# Reading the interface between a minibinder and a DNA topoisomerase

A phenylalanine near the start of the target chain offers its aromatic ring from a helix rich in lysine and arginine. The target is a DNA topoisomerase sequence from Opisthokonta, possibly a single domain, and the binder is a three-helix protein of 64 residues. All structures and binding outcomes here are computed predictions, not measurements.

Target: MQKFEKARELKNHVDRIREDYTRDLKNKTSADRQRATAMYFIDRLALRAGNEKGEDEADTVGCCSLRYEHIMLEPPNKLIFDFLGKDSIRYYNVVEVEPQIFKNIRIFKGDGKGEGDALFDRVSTGGLNKHLNSYMKEAA

Starting binder: MVSEKQFDIFKDVLEDVEDLEEKGKGNEWGYAIQLIFNLRRRFEKSDLPPVDLDELIDEYEKEQ

Modelled complex:
């Protein structure tokens, strides 16, 4: 069954992907830091990346399309997720995160943003997928 | 050796990501990424022994 072929290949890269995004959580470049934080959400919190172009785009909210109001901070290290996902099903979860993740979200929410603004304004679903695919397409 | 509990986790994750398979005919990397990250997260939180993904897939394909 061909659907597992990519998964068999990807399994050998997970540790490197995690090491890279963990290092990038402190990256000075805003886009790289946001991508690393989004990758943490996908990896550790099981959030979906979001829709790709060409799909019905109405109202789908995933990791890359989260807005300012969808994540709230509860010091010292908790995030509160509250948003309507696909099919208008409420996703509500309180999650304790690493201190660097909490700091990053505080920074991303503080850049003159308010309700309706994208939280990860330097990240797109397409860019994230391209980044992750580069690990699997670049054979050693 | 894949235990029943390990295999149950594998099947649960497959159900969680199944809609990505249907939507993403050209998105096989997105499916693989979600499957692997969810499996690694679920097994890391479990008390179960480590298991090779190849063994899980092989066991699942025997049932197909």
């Amino acid at each position: 069954m061909q659907k597992f072929e990519k998964a068999r290949e990807l399994k050998n890269h997970v540790d490197r992907i995690r090491e890279d995004y963990t290092r990038d959580l402190k990256n000075k470049t805003s886009a790289d830091r946001q991508r690393a934080t989004a990758m943490y959400f996908i990896d550790r919190l099981a959030l979906r990346a979001g829709n790709e172009k060409g799909e019905d785009e109405a109202d789908t909210v995933g990791c890359c399309s989260l807005r300012y109001e969808h994540i709230m901070l509860e010091p010292p290290n908790k995030l509160i997720f509250d948003f309507l996902g696909k099919d208008s099903i409420r996703y509500y979860n309180v999650v304790e995160v690493e201190p660097q993740i909490f700091k990053n979200i505080r920074i991303f929410k503080g850049d003159g943003k308010g309700e309706g603004d994208a939280l990860f304004d330097r990240v797109s679903t397409g860019g994230l997928n391209k980044h992750l695919n580069s690990y699997m397409k670049e054979a050693a | 050796m894949v235990s029943e509990k390990q295999f149950d986790i594998f099947k649960d994750v497959l159900e969680d990501v199944e809609d990505l398979e249907e939507k993403g005919k050209g998105n096989e990397w997105g499916y693989a990424i979600q499957l692997i990250f969810n499996l690694r997260r679920r097994f890391e939180k479990s008390d179960l022994p480590p298991v090779d993904l190849d063994e899980l897939i092989d066991e699942y394909e025997k049932e197909q």

That phenylalanine is the target's Phe4, and all three binder helices touch it. Each trial mutates the current lead, meaning the best binder so far, and is judged against it.

## Around the target's Phe4 and Lys11

Trial 1. For predicted binding, is L20A+L35I+L53Q+D54E an upgrade or a downgrade?

Result: A predicted downgrade, so the starting binder remains the lead. In binder helix 3, Leu53 rests against the target's Ala7 and Lys11, whereas glutamine only grazes Lys11. Binder Asp54 forms salt bridges with the target's Arg8 and Lys11, which the longer glutamate loses. Binder Ile35 keeps the contact with target Phe4, and Ala20 gives up a faint one with target Arg48. The helix 3 losses are plausible causes, though no mutation is tested alone.

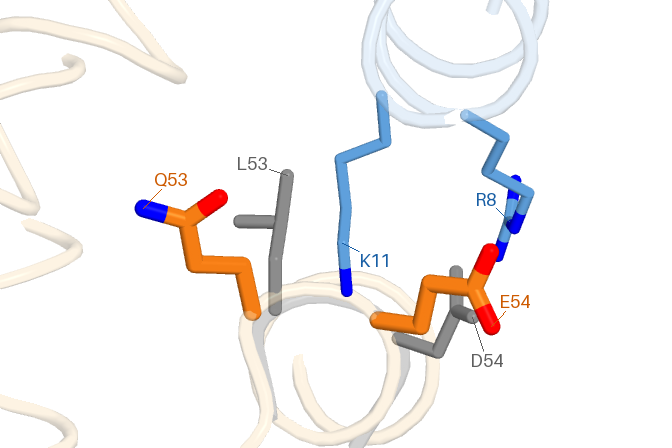
D54E and L53Q near target Arg8 and Lys11, with the old binder laid onto the new pose, old side chains gray, new ones orange and target residues blue. Each close-up shows one of several predicted models, with close polar atoms joined by dashes; only those that persist from model to model count as bonds in the text.

Trial 2. What happens to predicted binding when the binder carries E21V+Q34H+L35F+E44S?

Result: Binding probably deteriorates sharply, and the lead is unchanged. The variant has no reliable modelled placement, so only the old contacts offer clues. Binder Glu21 pairs with the target's Lys3, and binder Glu44 with its Arg18 and Arg44; valine and serine cannot supply that charge. A ring replacing binder Leu35 might also crowd target Phe4, while His34 replaces a glutamine that makes only light contact.

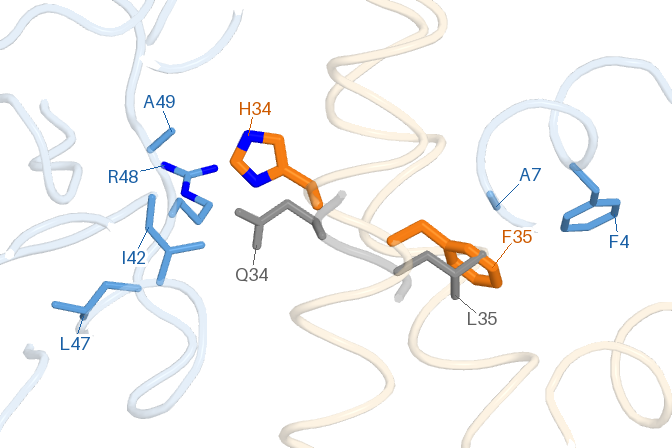
Q34H and L35F with target Phe4, Ala7, Ile42 and Leu47 to Ala49.

## Binder helix 2 between the target's Asn129 and Arg18

Trial 3. Is the G30L variant predicted to bind the target worse?

Result: No, far better in the prediction, and it becomes the current lead. Binder Gly30, early in helix 2, has no side chain and no lasting contact. Leucine reaches the target's Ala49, Thr125 and Leu128, and its backbone hydrogen-bonds to target Asn129. The preceding binder loop also engages, with Gly26 bonding to Asn129 and Asn27 to Thr125. A few contacts fade elsewhere, but filling a largely nonpolar space appears to outweigh them. Leucine also favors a helix more than glycine does.

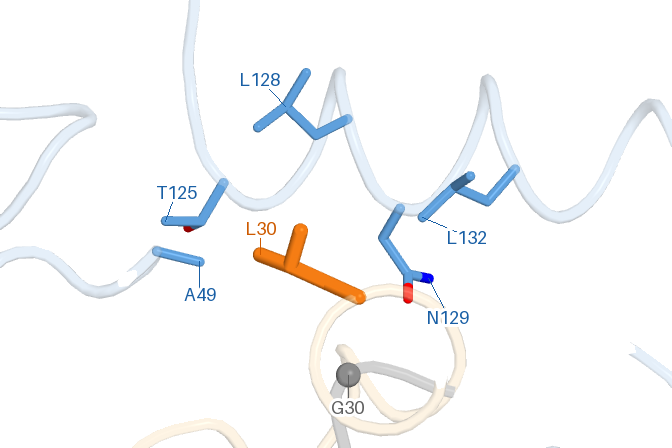
G30L among target Ala49, Thr125, Leu128, Asn129 and Leu132.

Trial 4. Does L14M+D16A+I33V+R40K make for a predicted upgrade or downgrade?

Result: A downgrade in the model, so the G30L binder stays ahead. Binder Met14, Ala16 and Val33 keep their predecessors' partners, although valine offers less surface to the target's Leu10 and Leu132. In helix 2, binder Lys40 loses the salt bridge that arginine makes with target Asp15, yet still holds a positive charge beside target Arg18. Either change could contribute.

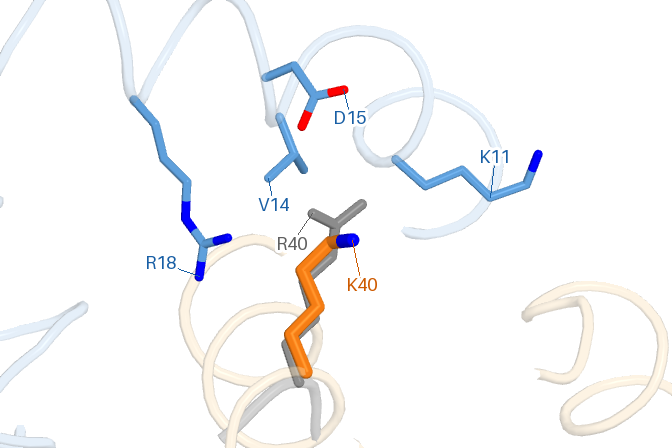
R40K near target Lys11, Val14, Asp15 and Arg18.

Trial 5. How does predicted binding respond to D19E+L20Q+W29F+R40Q?

Result: Binding probably improves, and all four mutations join G30L in the current lead. Binder Gln40 hydrogen-bonds to the target's Arg18, removing a likely repulsion at the price of contacts with its Val14 and Asp15. In binder helix 1, Glu19 keeps the salt bridge to target Arg48 and adds one to Lys86, while Gln20 lies against Arg48 as leucine does. Binder Phe29 retains most of tryptophan's partners but loses target Glu9, Leu10 and the hydrogen bond to Asn133. Better charge matching is a reasonable explanation, but the credit belongs to the set.

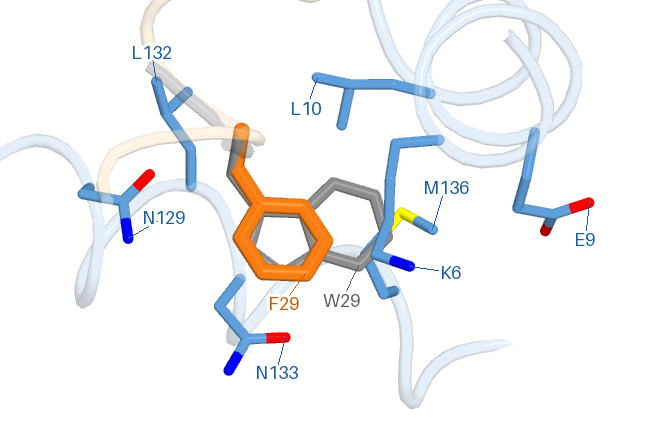
W29F with target Lys6, Glu9, Leu10, Asn129, Leu132, Asn133 and Met136.

Trial 6. Is the F29Y variant expected to bind worse?

Result: No, about equally in the prediction, and the lead keeps Phe29. Tyrosine covers the same target patch, including Lys6, Leu132 and Met136, and restores a hydrogen bond to Asn133. That bond seems to add little, perhaps because it merely replaces bonds to water.

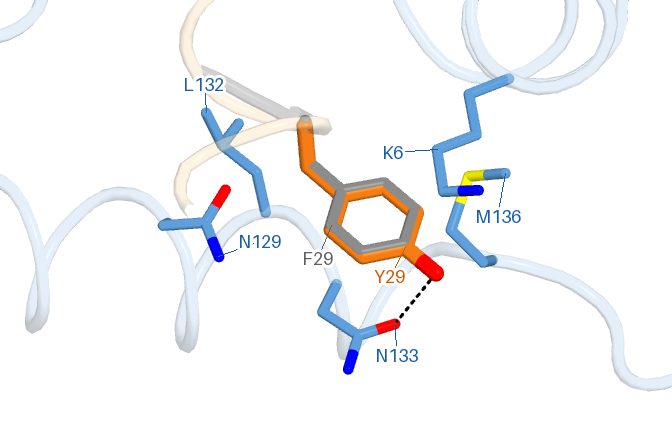
F29Y beside target Lys6, Asn129, Leu132, Asn133 and Met136.

## The target's Ile42 region and its basic side chains

Trial 7. Is E21L+Q34D+Q40W+E63R a modelled upgrade or downgrade?

Result: A predicted downgrade, and it is set aside. In the lead, binder Gln34 lies against the target's Ile42 and Ala49 and hydrogen-bonds to the Ala49 backbone; the shorter, charged aspartate hardly reaches them. Binder Trp40 trades the hydrogen bond to target Arg18 for bulk against Val14 and Arg18. Binder Leu21 gains target Phe4, Arg63 stays clear of the interface, and Glu19 loses its salt bridges. The lost polar contacts may matter more than the added nonpolar ones.

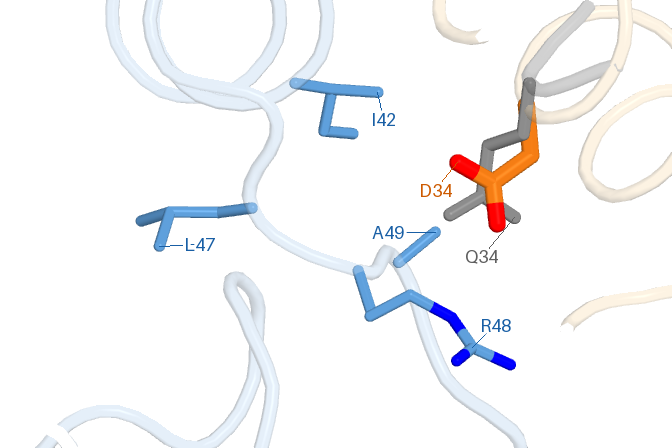
Q34D near target Ile42, Leu47, Arg48 and Ala49.

Trial 8. What does F37H do to predicted binding?

Result: Binding probably deteriorates, so Phe37 stays. From the middle of binder helix 2, the phenyl ring touches the target's Arg18, Met39, Ile42 and Asp43. Histidine keeps only Asp43. Polar contacts appear elsewhere, but a smaller, more polar ring seems a poor cover for methionine and isoleucine.

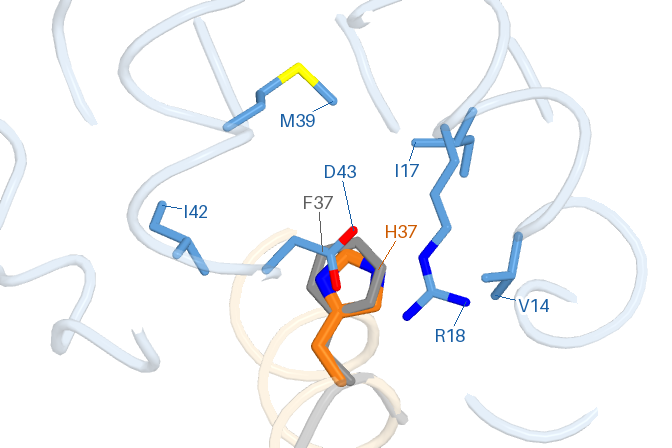
F37H with target Val14, Ile17, Arg18, Met39, Ile42 and Asp43.

Trial 9. Is I57Q predicted to make the binder hold the target less well?

Result: Yes, the model has it binding worse, and the lead retains Ile57. This helix 3 side chain leans on the target's Phe4 and Arg8. Glutamine still meets Phe4 and now hydrogen-bonds to Arg8, so the local contacts do not explain the decline. Farther away, binder Arg41 shifts toward the like-charged target Arg18.

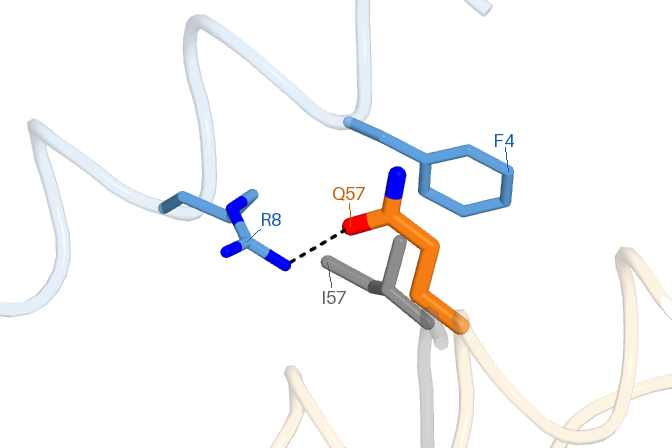
I57Q beside target Phe4 and Arg8.

Trial 10. For computed binding, is E18D an upgrade or a downgrade?

Result: Neither; a predicted sideways move, which leaves Glu18 in the lead. In binder helix 1, the shorter aspartate no longer lies along the target's Lys3 but keeps the salt bridge, and binder Glu21 adds another. Either acid appears adequate beside this flexible lysine.

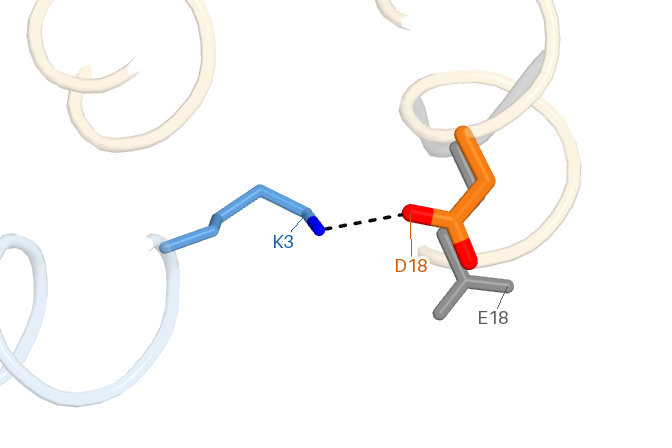
E18D next to target Lys3.

Trial 11. What becomes of predicted binding with R41D?

Result: Binding probably stays level, and the mutation is not adopted. Late in helix 2, binder Arg41 hydrogen-bonds to the backbone of target Asp43 and touches Ala46. Aspartate only brushes this region. Since even a charge reversal is tolerated, the arginine's contacts seem dispensable.

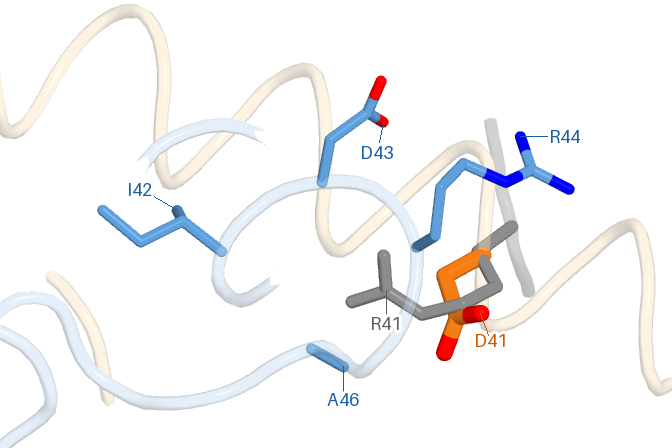
R41D near target Ile42, Asp43, Arg44 and Ala46.

## Across the target's Thr125 and Arg8 surfaces

Trial 12. Is E28D+L30H+D54E+D58E expected to bind worse?

Result: Yes, far worse by prediction, and the lead stands. Binder His30 hydrogen-bonds to the backbone of target Thr125 but loses leucine's contacts with Leu128 and Leu132. The acid swaps preserve charge but change reach: binder Asp28 loses the salt bridge to target Lys6, Glu54 the one to Lys11, and Glu58 the one to Arg8. Given trial 3, position 30 is a strong suspect, though the acids may share the blame.

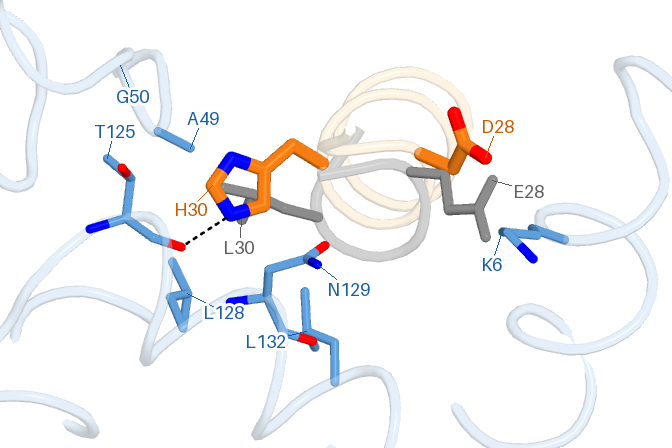
L30H and E28D with target Lys6, Ala49, Thr125, Leu128, Asn129 and Leu132.

Trial 13. Is E61V an upgrade or a downgrade for predicted binding?

Result: Neither; the prediction moves sideways, and Glu61 is kept. Near the end of binder helix 3, valine preserves contact with the target's Met1 and Phe4 but drops the salt bridge to Arg8. The lead also offers Asp54 and Asp58 to that arginine, which may make this acid redundant.

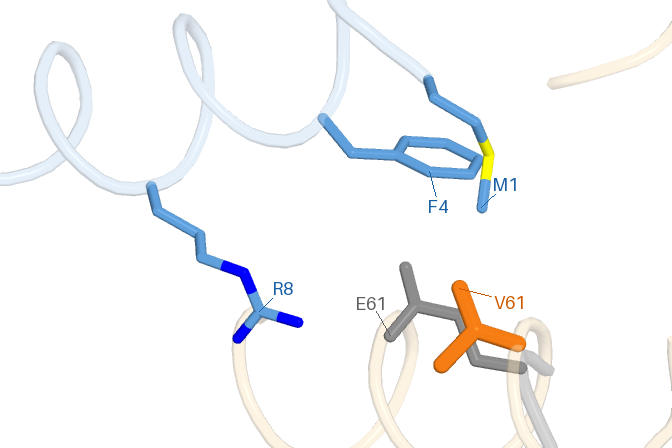
E61V with target Met1, Phe4 and Arg8.

Trial 14. What happens to modelled binding under E28T+Q34K+Q40E+I57W?

Result: Binding probably deteriorates greatly, so none of these is kept. Binder Lys34 loses glutamine's hold on target Ala49 and only skims Ile42, while Thr28 cannot form the salt bridge to target Lys6. Apparent gains do not compensate: binder Glu40 pairs with target Arg18, and Trp57 adds target Ala7. Binder Phe10 also leaves target Phe4, possibly displaced by the bulky tryptophan, but no single cause is isolated.

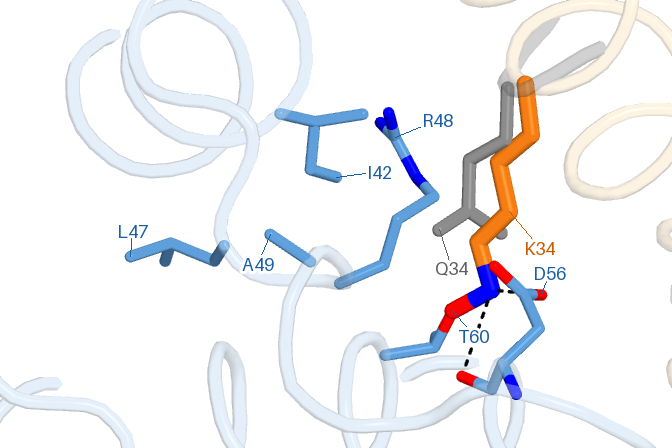
Q34K near target Ile42, Leu47, Arg48, Ala49, Asp56 and Thr60.

Trial 15. Is Q20N+L30R+F37L+L53Y predicted to bind worse?

Result: Yes, much worse in the model, and the lead is unchanged. No trustworthy arrangement emerges, so the new contacts are unknown. Binder Arg30 would bring charge to the target's Leu128 and Leu132, and Leu37 removes the ring that covers its Met39 and Ile42. Binder Tyr53 adds bulk by target Ala7, and Asn20 has less reach toward target Arg48. Earlier single mutations make positions 30 and 37 the likeliest causes.

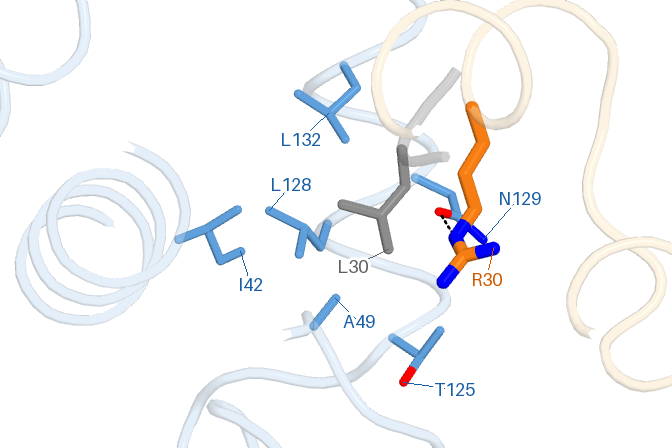
L30R with target Ile42, Ala49, Thr125, Leu128, Asn129 and Leu132.

Trial 16. In the model, is I57S an upgrade or a downgrade?

Result: Neither; predicted binding is about the same, and Ile57 remains. Like glutamine in trial 9, serine touches the target's Phe4 and hydrogen-bonds to Arg8, and binder Arg41 again approaches target Arg18. Polarity alone therefore cannot account for glutamine's decline, and the contacts leave the difference unexplained.

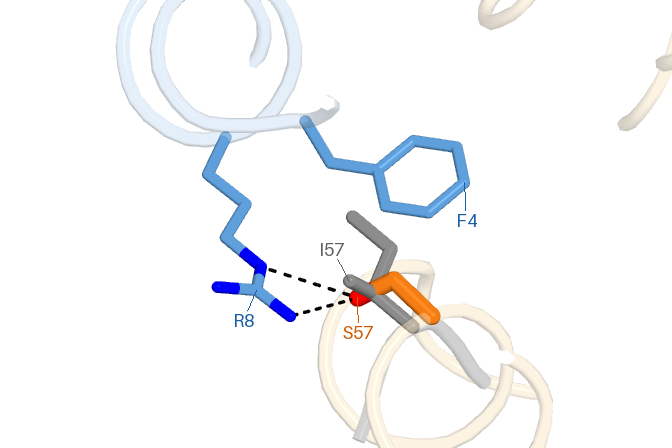
I57S beside target Phe4 and Arg8.

Trial 17. How does predicted binding fare with N27D?

Result: Binding probably stays level, and the lead keeps Asn27. In the loop before binder helix 2, aspartate makes the same hydrogen bond to target Thr125 and the same contacts with Thr125 and Asn129. Their shared shape seems to matter more than charge.

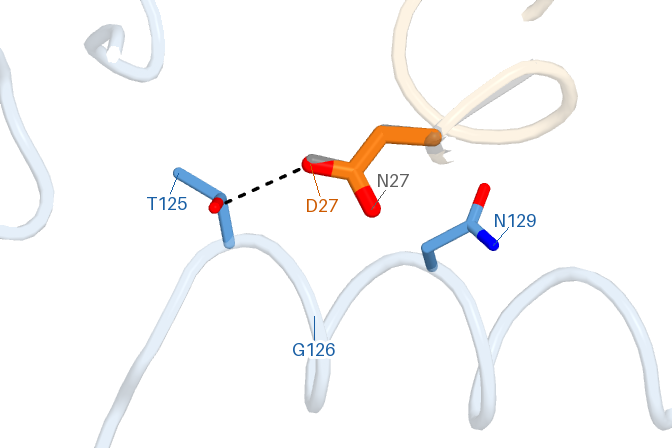
N27D near target Thr125, Gly126 and Asn129.

## The whole interface

The best design is the lead from trial 5, carrying D19E+L20Q+W29F+G30L+R40Q. It is predicted to bind far better than the starting binder, with a confidently modelled interface.

Final binder: MVSEKQFDIFKDVLEDVEEQEEKGKGNEFLYAIQLIFNLQRRFEKSDLPPVDLDELIDEYEKEQ

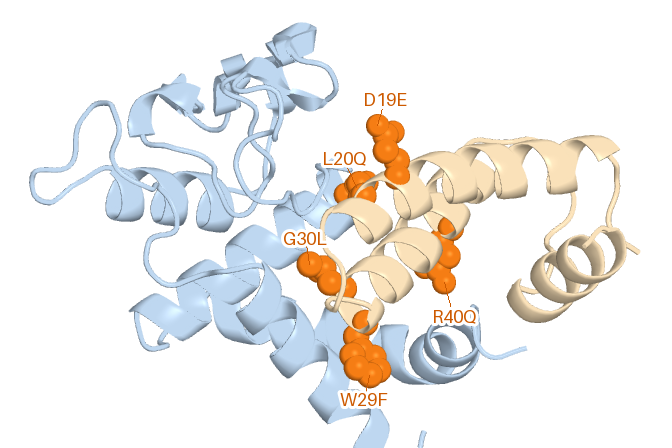
The final complex, with the target pale blue, the binder pale orange and the side chains that differ from the start as orange spheres.

The predictions favor nonpolar anchors on binder helix 2. The clearest are leucine at position 30, against the target's Ala49, Leu128 and Leu132, and phenylalanine at 37, over its Met39 and Ile42. Position 29 accepts phenylalanine or tyrosine. Binder Phe10, Leu14, Leu35, Ile57 and Tyr60 surround target Phe4, although serine can replace Ile57.

Around these anchors, the favored design answers the target's positive charges with acids: binder Glu19 for Arg48 and Lys86, Glu28 for Lys6, and Asp54 and Asp58 for Arg8, with Asp54 also reaching Lys11. It places glutamine at 34 by the target's Ala49 backbone and at 40 beside its Arg18. Evidence for these choices comes only from combined mutations. Binder positions 18, 27, 41 and 61 tolerate the replacements tried.

The predictions argue against glycine at 30, histidine at 37 and glutamine at 57. Less directly, they discourage polar or charged side chains at 30, charge at 34, and lengthening the helix 3 aspartates.